Scientist: The target is DNA-deoxyinosine glycosylase from a bacterium, possibly one domain of it, and the binder is a nanobody. Target sequence: MQIHSFGPIVDENSKVLILGSIPGVKSLEKNQYYGHPRNQFWKIIYTMFDEKVEEDYEKKVRFLLTHKIALWDVVKSCYREGSLDSNIKKPEINDFGMLFSKYPNIKFIFFNGSKAEEIFKRKVDKELVRGKQLFRLPSTSPARAISFNEKLKYWMKIKEYLKE
Scientist: Numbering is sequential along each chain. Starting binder sequence: QVQLQESGGGLVQAGGSLRLSCAASGSILGLNSLGWYRQAPGKQRELVAAINSGGSTDYANSVKGRFTISRDNAANTVYLQMNSLKPEDTAVYYCNVLAGSEGGGYSLYWGQGTQVTVSS

Predicted starting complex, target first:
Amino acid sequence: MQIHSFGPIVDENSKVLILGSIPGVKSLEKNQYYGHPRNQFWKIIYTMFDEKVEEDYEKKVRFLLTHKIALWDVVKSCYREGSLDSNIKKPEINDFGMLFSKYPNIKFIFFNGSKAEEIFKRKVDKELVRGKQLFRLPSTSPARAISFNEKLKYWMKIKEYLKE
Amino acid sequence: QVQLQESGGGLVQAGGSLRLSCAASGSILGLNSLGWYRQAPGKQRELVAAINSGGSTDYANSVKGRFTISRDNAANTVYLQMNSLKPEDTAVYYCNVLAGSEGGGYSLYWGQGTQVTVSS
Repeated sequence: MQIHSFGPIVDENSKVLILGSIPGVKSLEKNQYYGHPRNQFWKIIYTMFDEKVEEDYEKKVRFLLTHKIALWDVVKSCYREGSLDSNIKKPEINDFGMLFSKYPNIKFIFFNGSKAEEIFKRKVDKELVRGKQLFRLPSTSPARAISFNEKLKYWMKIKEYLKE
Repeated sequence: QVQLQESGGGLVQAGGSLRLSCAASGSILGLNSLGWYRQAPGKQRELVAAINSGGSTDYANSVKGRFTISRDNAANTVYLQMNSLKPEDTAVYYCNVLAGSEGGGYSLYWGQGTQVTVSS
């Protein structure tokens, strides 16, 4: 069954890009990034800025963009049997050449989990990220078995690079 | 592409009123929430007010009861009525549009800003 990822959340002021691998089933159903109720992404983002999570998705998107954080996934489309990321077949990768050309202020790339990083480093031309810094963060997925506070410690690194 | 132009800023004494306008031009696709942000010298840009496509509004606590956001969809214009102005409202005010893009993406477009100065 063919899966297509969402378009990017991004504007000309974005400094940080957060990349997942591909949307999960609940996110696709809601047409929203990180839509699964047990995914900690939104809670982490808001807590990084000492704010409480908003319920309205438009407000979440505004929150990211006003903090100069862009959001995308590495995989544009693939064939997936069932719901497991290990069953991703024939991945087509999003056009990062176009993204970085159109949004040149993106300097810092943070991978939400190891799968996103693995695919990106294997499939995306290293010249496209010349002059950029890449970081891996613990996945916000409920399958990642570390505490919220431990995840938050790693994710707080984003704020350091927003100041640059 | 969306282009935004603010107007209505200026100098006013404390207790006074100003009405800011922001005209949007270009193609606005999908979700089009409109907002006003402000940035005082040495401060980060902060939300003042936003109004979504369904008319739901959101206000910063510091302006509730004094400021009113509204939109005229036929004119692609958002307004900010600012009453009972205080010196701490002094800032550059920016309008913006959160616009949907292909495949469920979003971009935020900003105006150039208009200066509001409230003297004591």
Scientist: How does this starting design sit?

Colleague: It covers a helical patch and the loops beside it. From CDR1, Ser33 hydrogen-bonds to target Arg62 through both backbone and side chain. From CDR2, Asp58 forms a salt bridge with target Lys59, though target Glu54 is a like charge nearby. In CDR3, Asn96 hydrogen-bonds to Arg62, Leu98 packs against Glu58, Val61 and Arg62, and Leu108 covers Leu65. Tyr106 pairs backbone to backbone with Pro8 and Val10 while its ring lies on Ile9, Tyr57 and Val61. Gly103 pairs the same way with Gly7, and the side chain of Ser107 reaches Val10's backbone. Framework Tyr37 packs against Thr66. All of this, like every binding effect we discuss, is computed, not measured.

Scientist: Start with Leu108Tyr in CDR3. What does it do to the strength of the complex?

Colleague: It is predicted to weaken it greatly, so the starting design remains the incumbent. Leu108 packs on target Leu65; with Tyr108 the model no longer places the binder reliably. Tyrosine's bulkier, more polar side chain may suit this greasy contact poorly.

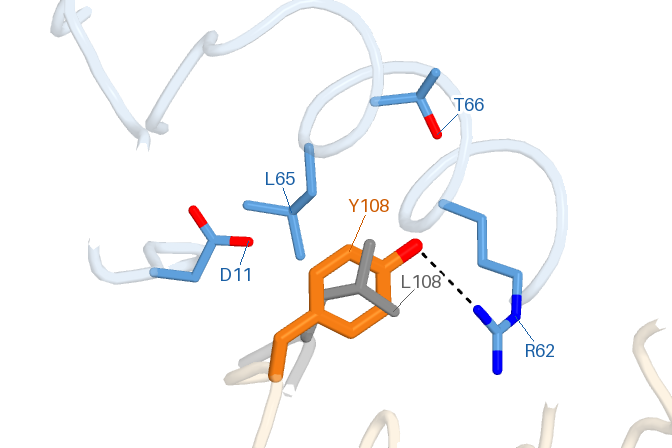
Close-up of Leu108Tyr with target Asp11, Arg62, Leu65 and Thr66; the old side chain is gray, the new one orange and the target's residues blue. In every panel, a dashed line is a polar contact in that particular model; a bond that most other predictions lack is treated as absent in the text.

Scientist: Next, a triple variant: Ser33Tyr and Leu34Ile in CDR1, with Tyr106Trp in CDR3. Is it a downgrade from the incumbent?

Colleague: Yes, a predicted downgrade, and the incumbent stays. Tyr33 gives up Ser33's hydrogen bonds to Arg62 and packs on Glu58, Lys59 and Arg62 instead. Residue 34 matters little to the contacts either way. Trp106 keeps the backbone pairing with Pro8 and Val10 but leaves Ile9 for Glu58. Lost polar contacts at 33 may contribute, but the three effects can't be separated.

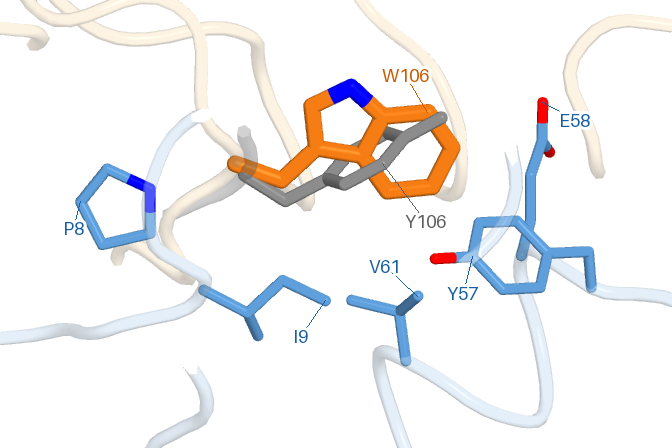
Close-up of Tyr106Trp with target Pro8, Ile9, Tyr57, Glu58 and Val61.

Scientist: Does Asn52Thr, in CDR2, reduce how well the binder holds on?

Colleague: No, the hold is predicted to become firmer, and this variant becomes the incumbent. Asn52 only grazes target Asp56 and Glu58, whereas Thr52 packs on Glu58 and Lys59. Threonine's methyl group probably suits the carbon-rich stretches of those side chains. Tyr37 also gains a hydrogen bond to Arg62, and Ser56 one to Lys59.

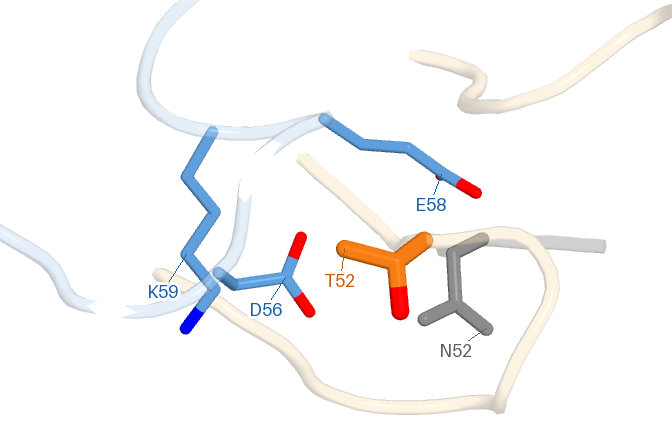
Close-up of Asn52Thr with target Asp56, Glu58 and Lys59.

Scientist: Ser33Ala, then, on its own in CDR1. Does it favour or disfavour binding?

Colleague: The prediction is that it disfavours binding strongly; the incumbent stays. Ser33 hydrogen-bonds to Arg62, while Ala33 merely brushes Glu58 and Arg62. Alanine has no hydroxyl to offer, which probably explains part of the loss.

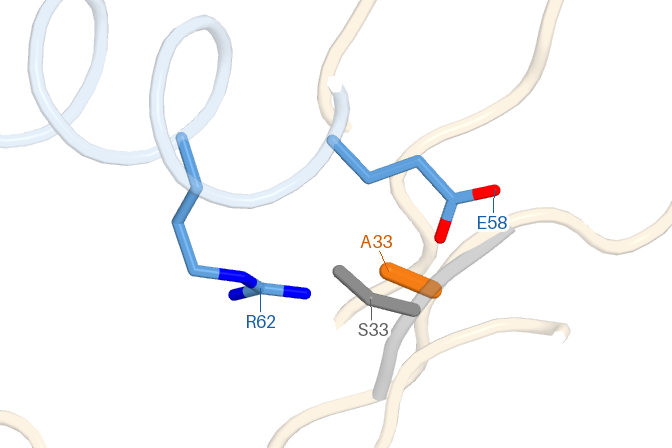
Close-up of Ser33Ala with target Glu58 and Arg62.

Scientist: Three CDR3 replacements together: Asn96Val, Leu98Asp and Gly105Asp. What happens to the strength of the complex?

Colleague: It is expected to weaken severely, leaving the incumbent in place. Before the change, Asn96 hydrogen-bonds to Arg62, Leu98 packs on Glu58 and Val61, and Gly105 lightly touches Gly7 and Pro8. Afterwards no dependable placement remains. One likely factor is a charged aspartate replacing the greasy Leu98, though no single replacement can be blamed.

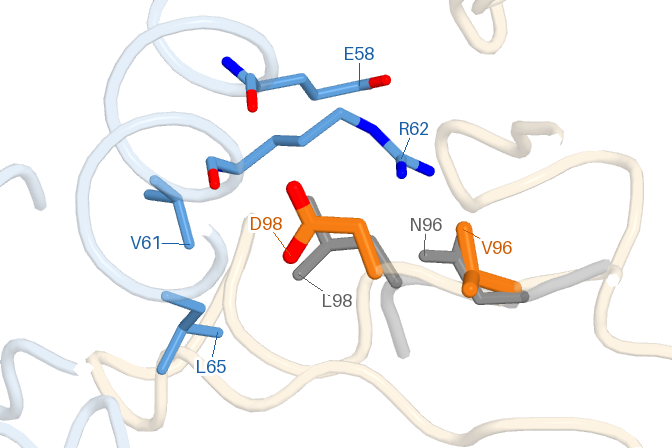
Close-up of Asn96Val and Leu98Asp with target Glu58, Val61, Arg62 and Leu65, the variant laid onto the earlier design's pose.

Scientist: Leu34Met in CDR1 with Leu108Met in CDR3: should that pair count as a downgrade?

Colleague: No, a predicted upgrade, and the pair is carried forward. Met34 touches Arg62 as faintly as Leu34 does. Met108 keeps Leu108's packing on Asp11 and Leu65 and adds Arg62, perhaps because methionine is long and flexible yet still nonpolar. Leu98 loses its packing on Glu58. Position 108 shows the clearer change, but the pair isn't tested apart.

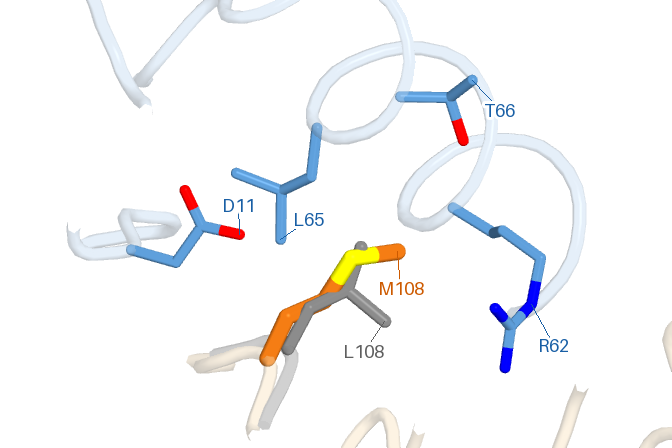
Close-up of Leu108Met with target Asp11, Arg62, Leu65 and Thr66.

Scientist: Does combining Asn96Lys and Gly105His, both in CDR3, loosen the hold?

Colleague: Yes, the predicted hold is drastically reduced, so the incumbent stays. Asn96's hydrogen bond to Arg62 and Gly105's light touch on Gly7 and Pro8 give way to an unreliable pose. Lys96 would bring positive charge towards positive Arg62, a plausible problem, but His105 may share the blame.

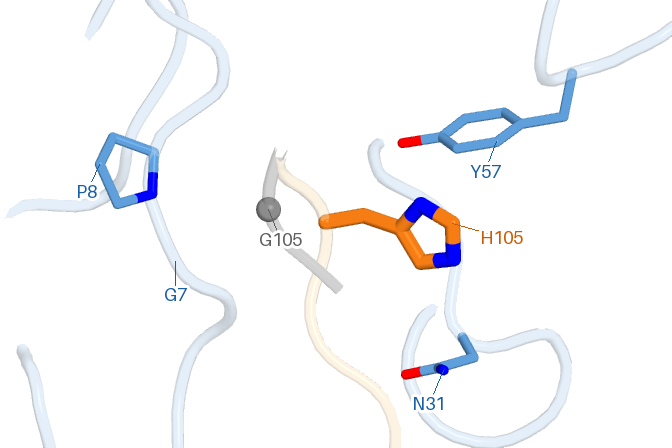
Close-up of Gly105His with target Gly7, Pro8, Asn31 and Tyr57.

Scientist: Leu98Gly and Tyr106Phe, again in CDR3. Favourable or unfavourable?

Colleague: Strongly unfavourable, by the prediction; the incumbent stays. Leu98 packs on Val61 and Arg62, but Gly98 only skims Arg62. Phe106 keeps the backbone pairing with Pro8 and Val10 and the packing on Val61, trading Ile9 and Tyr57 for Leu65. Trp110 newly packs on Glu12. Glycine's missing side chain is a likely contributor, not a proven one.

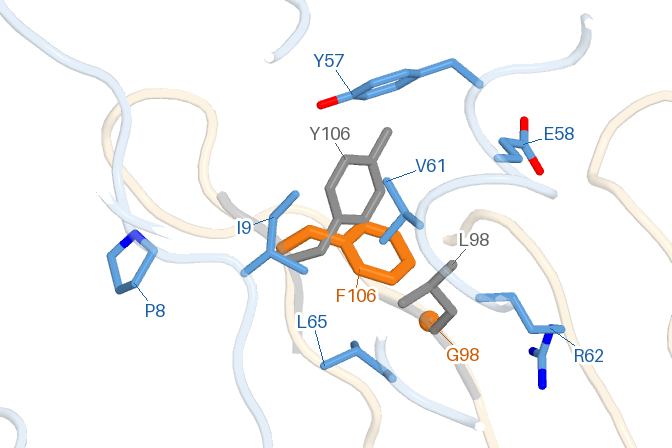
Close-up of Leu98Gly and Tyr106Phe with target Pro8, Ile9, Tyr57, Glu58, Val61, Arg62 and Leu65.

Scientist: What do Gly103Lys and Ser107Pro, also in CDR3, do to the strength?

Colleague: They are predicted to weaken the complex greatly, and the incumbent stays. Gly103's backbone pairing with Gly7 and Ser107's side-chain bond to Val10's backbone both disappear along with a trustworthy pose. Proline's rigidity may disturb the loop, but the contacts can't tell us which replacement does the damage.

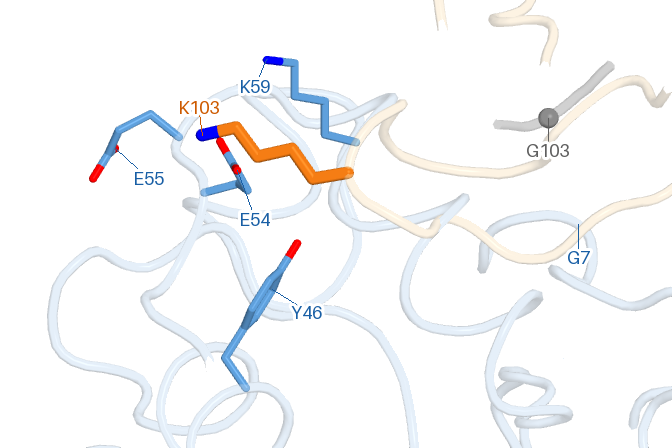
Close-up of Gly103Lys with target Gly7, Tyr46, Glu54, Glu55 and Lys59, the variant laid onto the earlier design's pose.

Scientist: Is Asn32Tyr, a single CDR1 replacement, a downgrade?

Colleague: No, essentially a lateral move in the prediction, so the incumbent is kept. Both Asn32 and Tyr32 make only slight contact with Glu58. The larger ring finds no extra purchase, which fits the flat result.

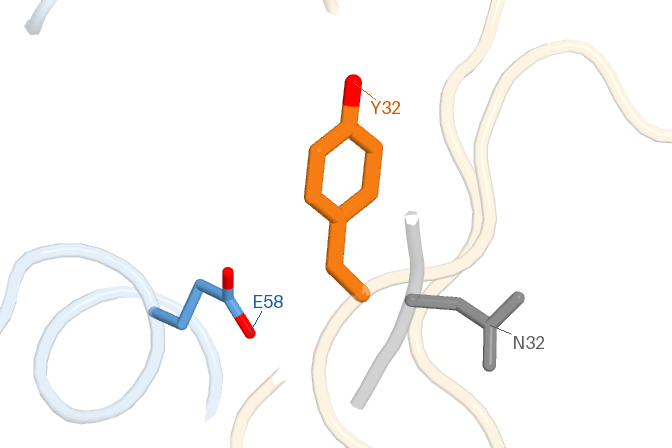
Close-up of Asn32Tyr with target Glu58.

Scientist: Turn to Glu102Gln plus Ser107Leu in CDR3. Is the hold reduced?

Colleague: No, it is predicted to become firmer, and this variant takes over as the incumbent. Glu102 barely meets Gly7; Gln102 hydrogen-bonds through its side chain to Ser5's backbone and pairs backbone to backbone with Gly7. Leu107 loses Ser107's bond to Val10 and only grazes Pro8, Val10 and Tyr103. Elsewhere, Leu47 packs on Arg62, Gly104's backbone bonds to Tyr57, and Met108 pairs with Val10's backbone, while Gly103 loses Gly7 and Tyr106 loses Ile9. The new bonds at 102 may outweigh the loss at 107, but the two aren't separated.

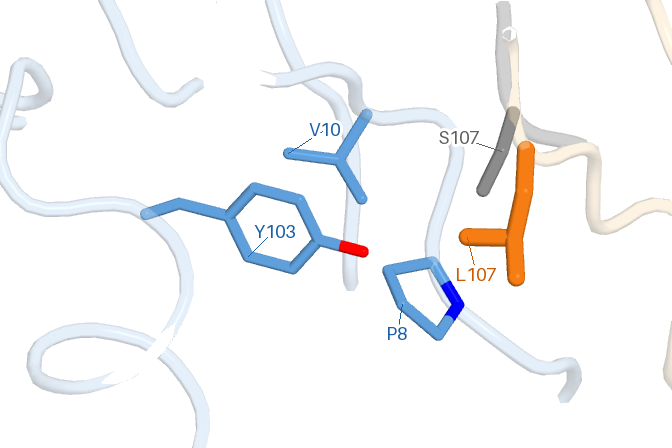
Close-up of Ser107Leu with target Pro8, Val10 and Tyr103.

Scientist: Ala99Leu, Gln102Glu and Gly103Asp, all in CDR3: do they favour or disfavour binding?

Colleague: Neither, as far as the predictions show, so the incumbent stays. Residue 99 has no steady target contact before or after. Glu102 gives up the bonds to Ser5 and Gly7 and skims Asn31, while Asp103 moves from grazing Phe6 and Asn31 to pairing with Gly7 through its backbone. Around them, Asn32 packs on Glu58, Ser33's backbone bonds to Glu58 and Tyr106 regains Ile9, but Leu47 loses Arg62 and Gly104 loses Tyr57. Gains and losses may simply offset.

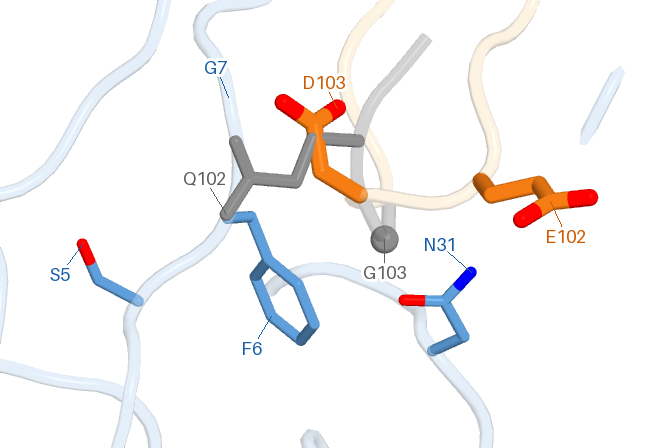
Close-up of Gln102Glu and Gly103Asp with target Ser5, Phe6, Gly7 and Asn31.

Scientist: And Asn32Thr in CDR1, Ser56Asp in CDR2 and Ala99Leu in CDR3? What becomes of the strength?

Colleague: The complex is predicted to strengthen, and all three replacements are carried forward. Thr32 packs on Glu58, which Asn32 only brushes. The binder's Asp56 swaps Ser56's hydrogen bond to Lys59 for packing on it; opposite charges may help, although the target's own Asp56 sits close with a like charge. Leu99 still has no steady contact. Ser33's backbone bond shifts from Arg62 to Glu58, and Leu47 loses Arg62. Credit belongs to the set.

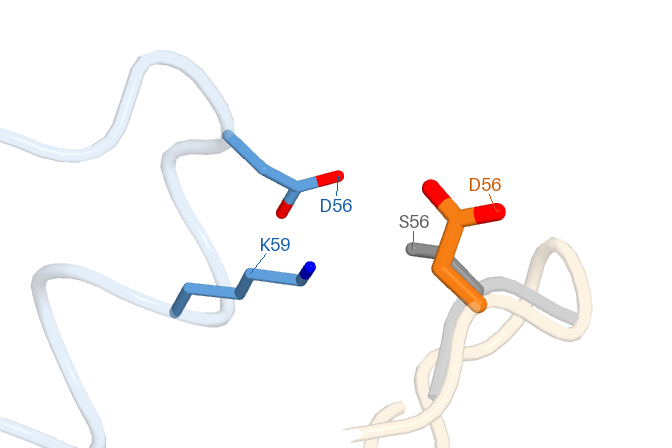
Close-up of Ser56Asp with target Asp56 and Lys59.

Scientist: Consider Ser53Tyr in CDR2 with Asn96Asp and Leu98Glu in CDR3. A downgrade from the incumbent?

Colleague: Yes, a large one by prediction; the incumbent stays. Ser53 hydrogen-bonds to Glu58 through backbone and side chain, Asn96 bonds to Arg62, and Leu98 packs on Val61. In the variant the binder settles elsewhere: Tyr53 has no steady contact, Asp96 forms a salt bridge with Lys126, and Glu98 does so with Lys121 and Arg136. The added negative charges may draw it towards that positive patch.

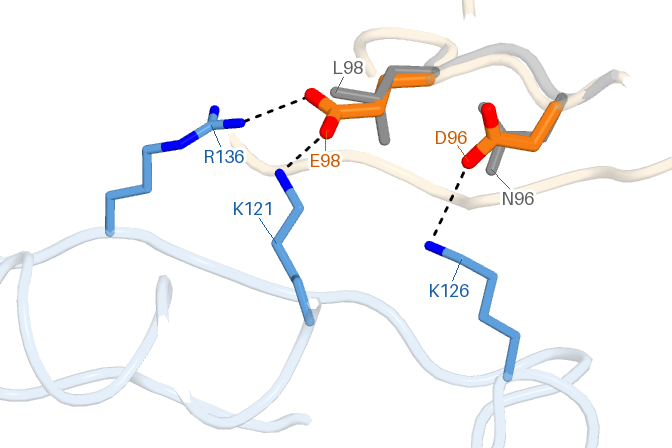
Close-up of Asn96Asp and Leu98Glu with target Lys121, Lys126 and Arg136, the old binder laid onto the new pose.

Scientist: Does Ser33Asp alone reduce the hold?

Colleague: Yes, very substantially in the prediction, so the incumbent stays. Ser33 packs on Glu58, bonds to it through the backbone, and bonds to Arg62 through the side chain. With Asp33 the pose moves away, leaving that residue only grazing Arg136. Repulsion between aspartate and Glu58 is a plausible cause.

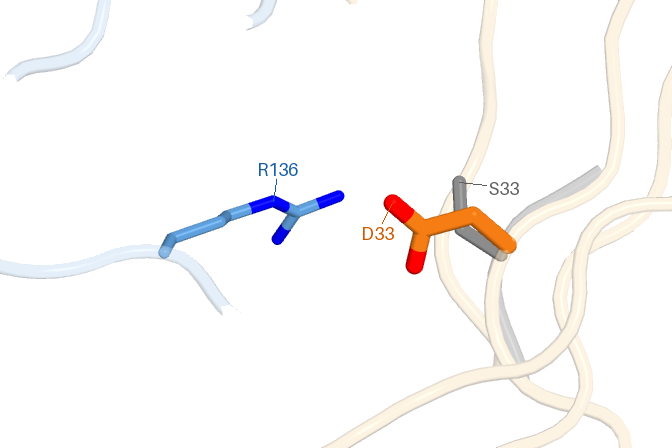
Close-up of Ser33Asp with target Arg136, the old binder laid onto the new pose.

Scientist: What about Thr52Asn in CDR2 and Leu107Ser in CDR3, which restore two of the starting residues?

Colleague: Together they are predicted to disfavour binding, and the incumbent stays. Asn52 barely meets Glu58, losing Thr52's packing on Glu58 and Lys59. Ser107 grazes Val10 and Tyr103, much as Leu107 does, without recovering the original bond. Ser33 and Ser53 lose contacts with Glu58, despite new ones from Ser33 to Arg62, Leu98 to Glu58 and Gly103 to Gly7. Thr52's lost packing is a reasonable suspect, but the pair shares the result.

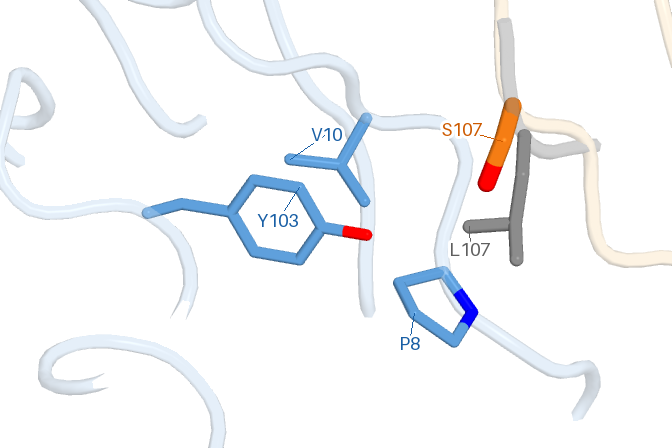
Close-up of Leu107Ser with target Pro8, Val10 and Tyr103.

Scientist: Now Gly35Tyr in CDR1 with Tyr106Val in CDR3. How does the strength change?

Colleague: It is predicted to fall sharply, so the incumbent stays. Tyr35 actually gains a hydrogen bond to Glu58 and packing on Arg62, where Gly35 has only a light touch. Val106 keeps the backbone pairing and Val61 but loses Tyr57. Thr32 loses its packing on Glu58, and Ser33 swaps its packing and backbone bond there for a side-chain bond. The bulk of Tyr35 may crowd its CDR1 neighbours, though Val106 could matter as much.

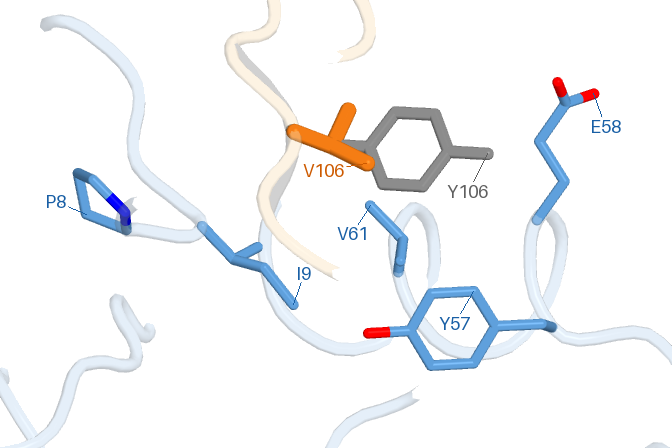
Close-up of Tyr106Val with target Pro8, Ile9, Tyr57, Glu58 and Val61.

Scientist: Thr57Glu in CDR2 and Gly105Ser in CDR3: downgrade or not?

Colleague: A downgrade, according to the prediction, and the incumbent stays. Glu57 touches Lys59 as lightly as Thr57 does, so its charge earns no visible salt bridge. Ser105 packs on Gly7 and Pro8, and Gly103, Tyr106 and Leu107 gain contacts with Gly7, Ile9 and Val10. Against that, Ser33 loses packing on Glu58, Gln102 its pairing with Gly7, and Gly104 its bond to Tyr57. The contacts don't clearly explain the net loss.

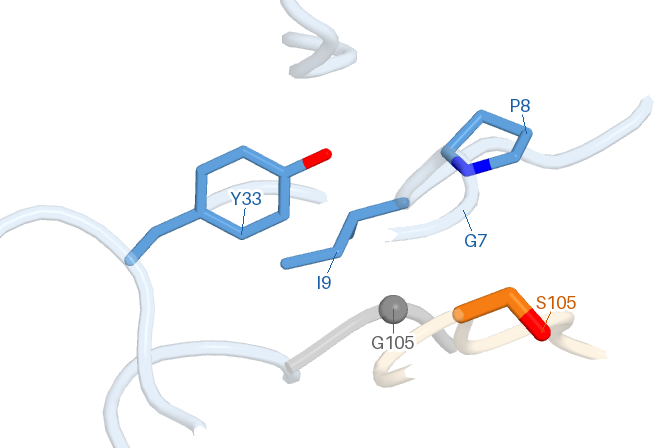
Close-up of Gly105Ser with target Gly7, Pro8, Ile9 and Tyr33.

Scientist: Which design stands as the overall best?

Colleague: The one carrying Asn32Thr, Leu34Met, Asn52Thr, Ser56Asp, Ala99Leu, Glu102Gln, Ser107Leu and Leu108Met. It is predicted to be far better than the start. Its sequence: QVQLQESGGGLVQAGGSLRLSCAASGSILGLTSMGWYRQAPGKQRELVAAITSGGDTDYANSVKGRFTISRDNAANTVYLQMNSLKPEDTAVYYCNVLLGSQGGGYLMYWGQGTQVTVSS

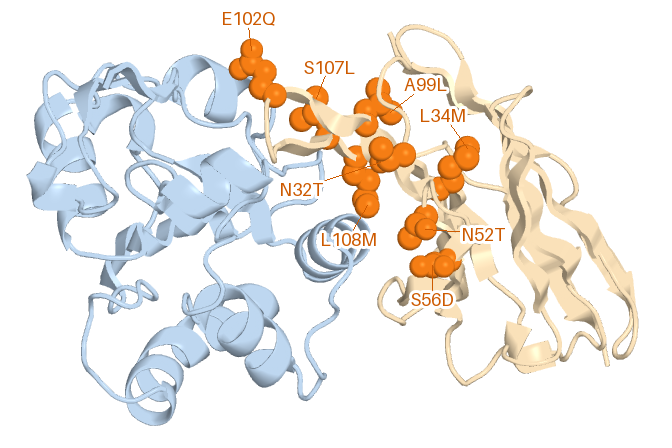
The whole final complex, target pale blue and binder pale orange, with the side chains that differ from the start as orange spheres.

Scientist: So what does this target want from a binder?

Colleague: The predictions favor a small, neutral, polar residue at 33, facing Glu58 and Arg62: serine outdoes alanine and aspartate in single replacements, and tyrosine sits in a losing set. Threonine at 52 is the clearest single gain, packing on Glu58 and Lys59. Near Lys59, negative charge looks suitable at 58, which is never varied, and at 56, where it arrives in company.

In CDR3, position 108 wants a flexible, nonpolar side chain over Leu65, with methionine favored in a pair and tyrosine harmful alone. Keep Asn96 for Arg62 and Leu98 for Val61; every alternative tried at either falls within a strongly losing set. Tyr106 is also best kept, since tryptophan, phenylalanine and valine all appear in losing sets even with its backbone pairing intact. Gln102 can bond to the Ser5–Gly7 loop, but its share of the gain is unsettled.

Avoid acids at 33 and 98, lysine at 96 and, more tentatively, proline at 107 or any side chain at 105. And don't simply count contacts: some losing variants gain several. Whether any of these designs really binds remains unknown.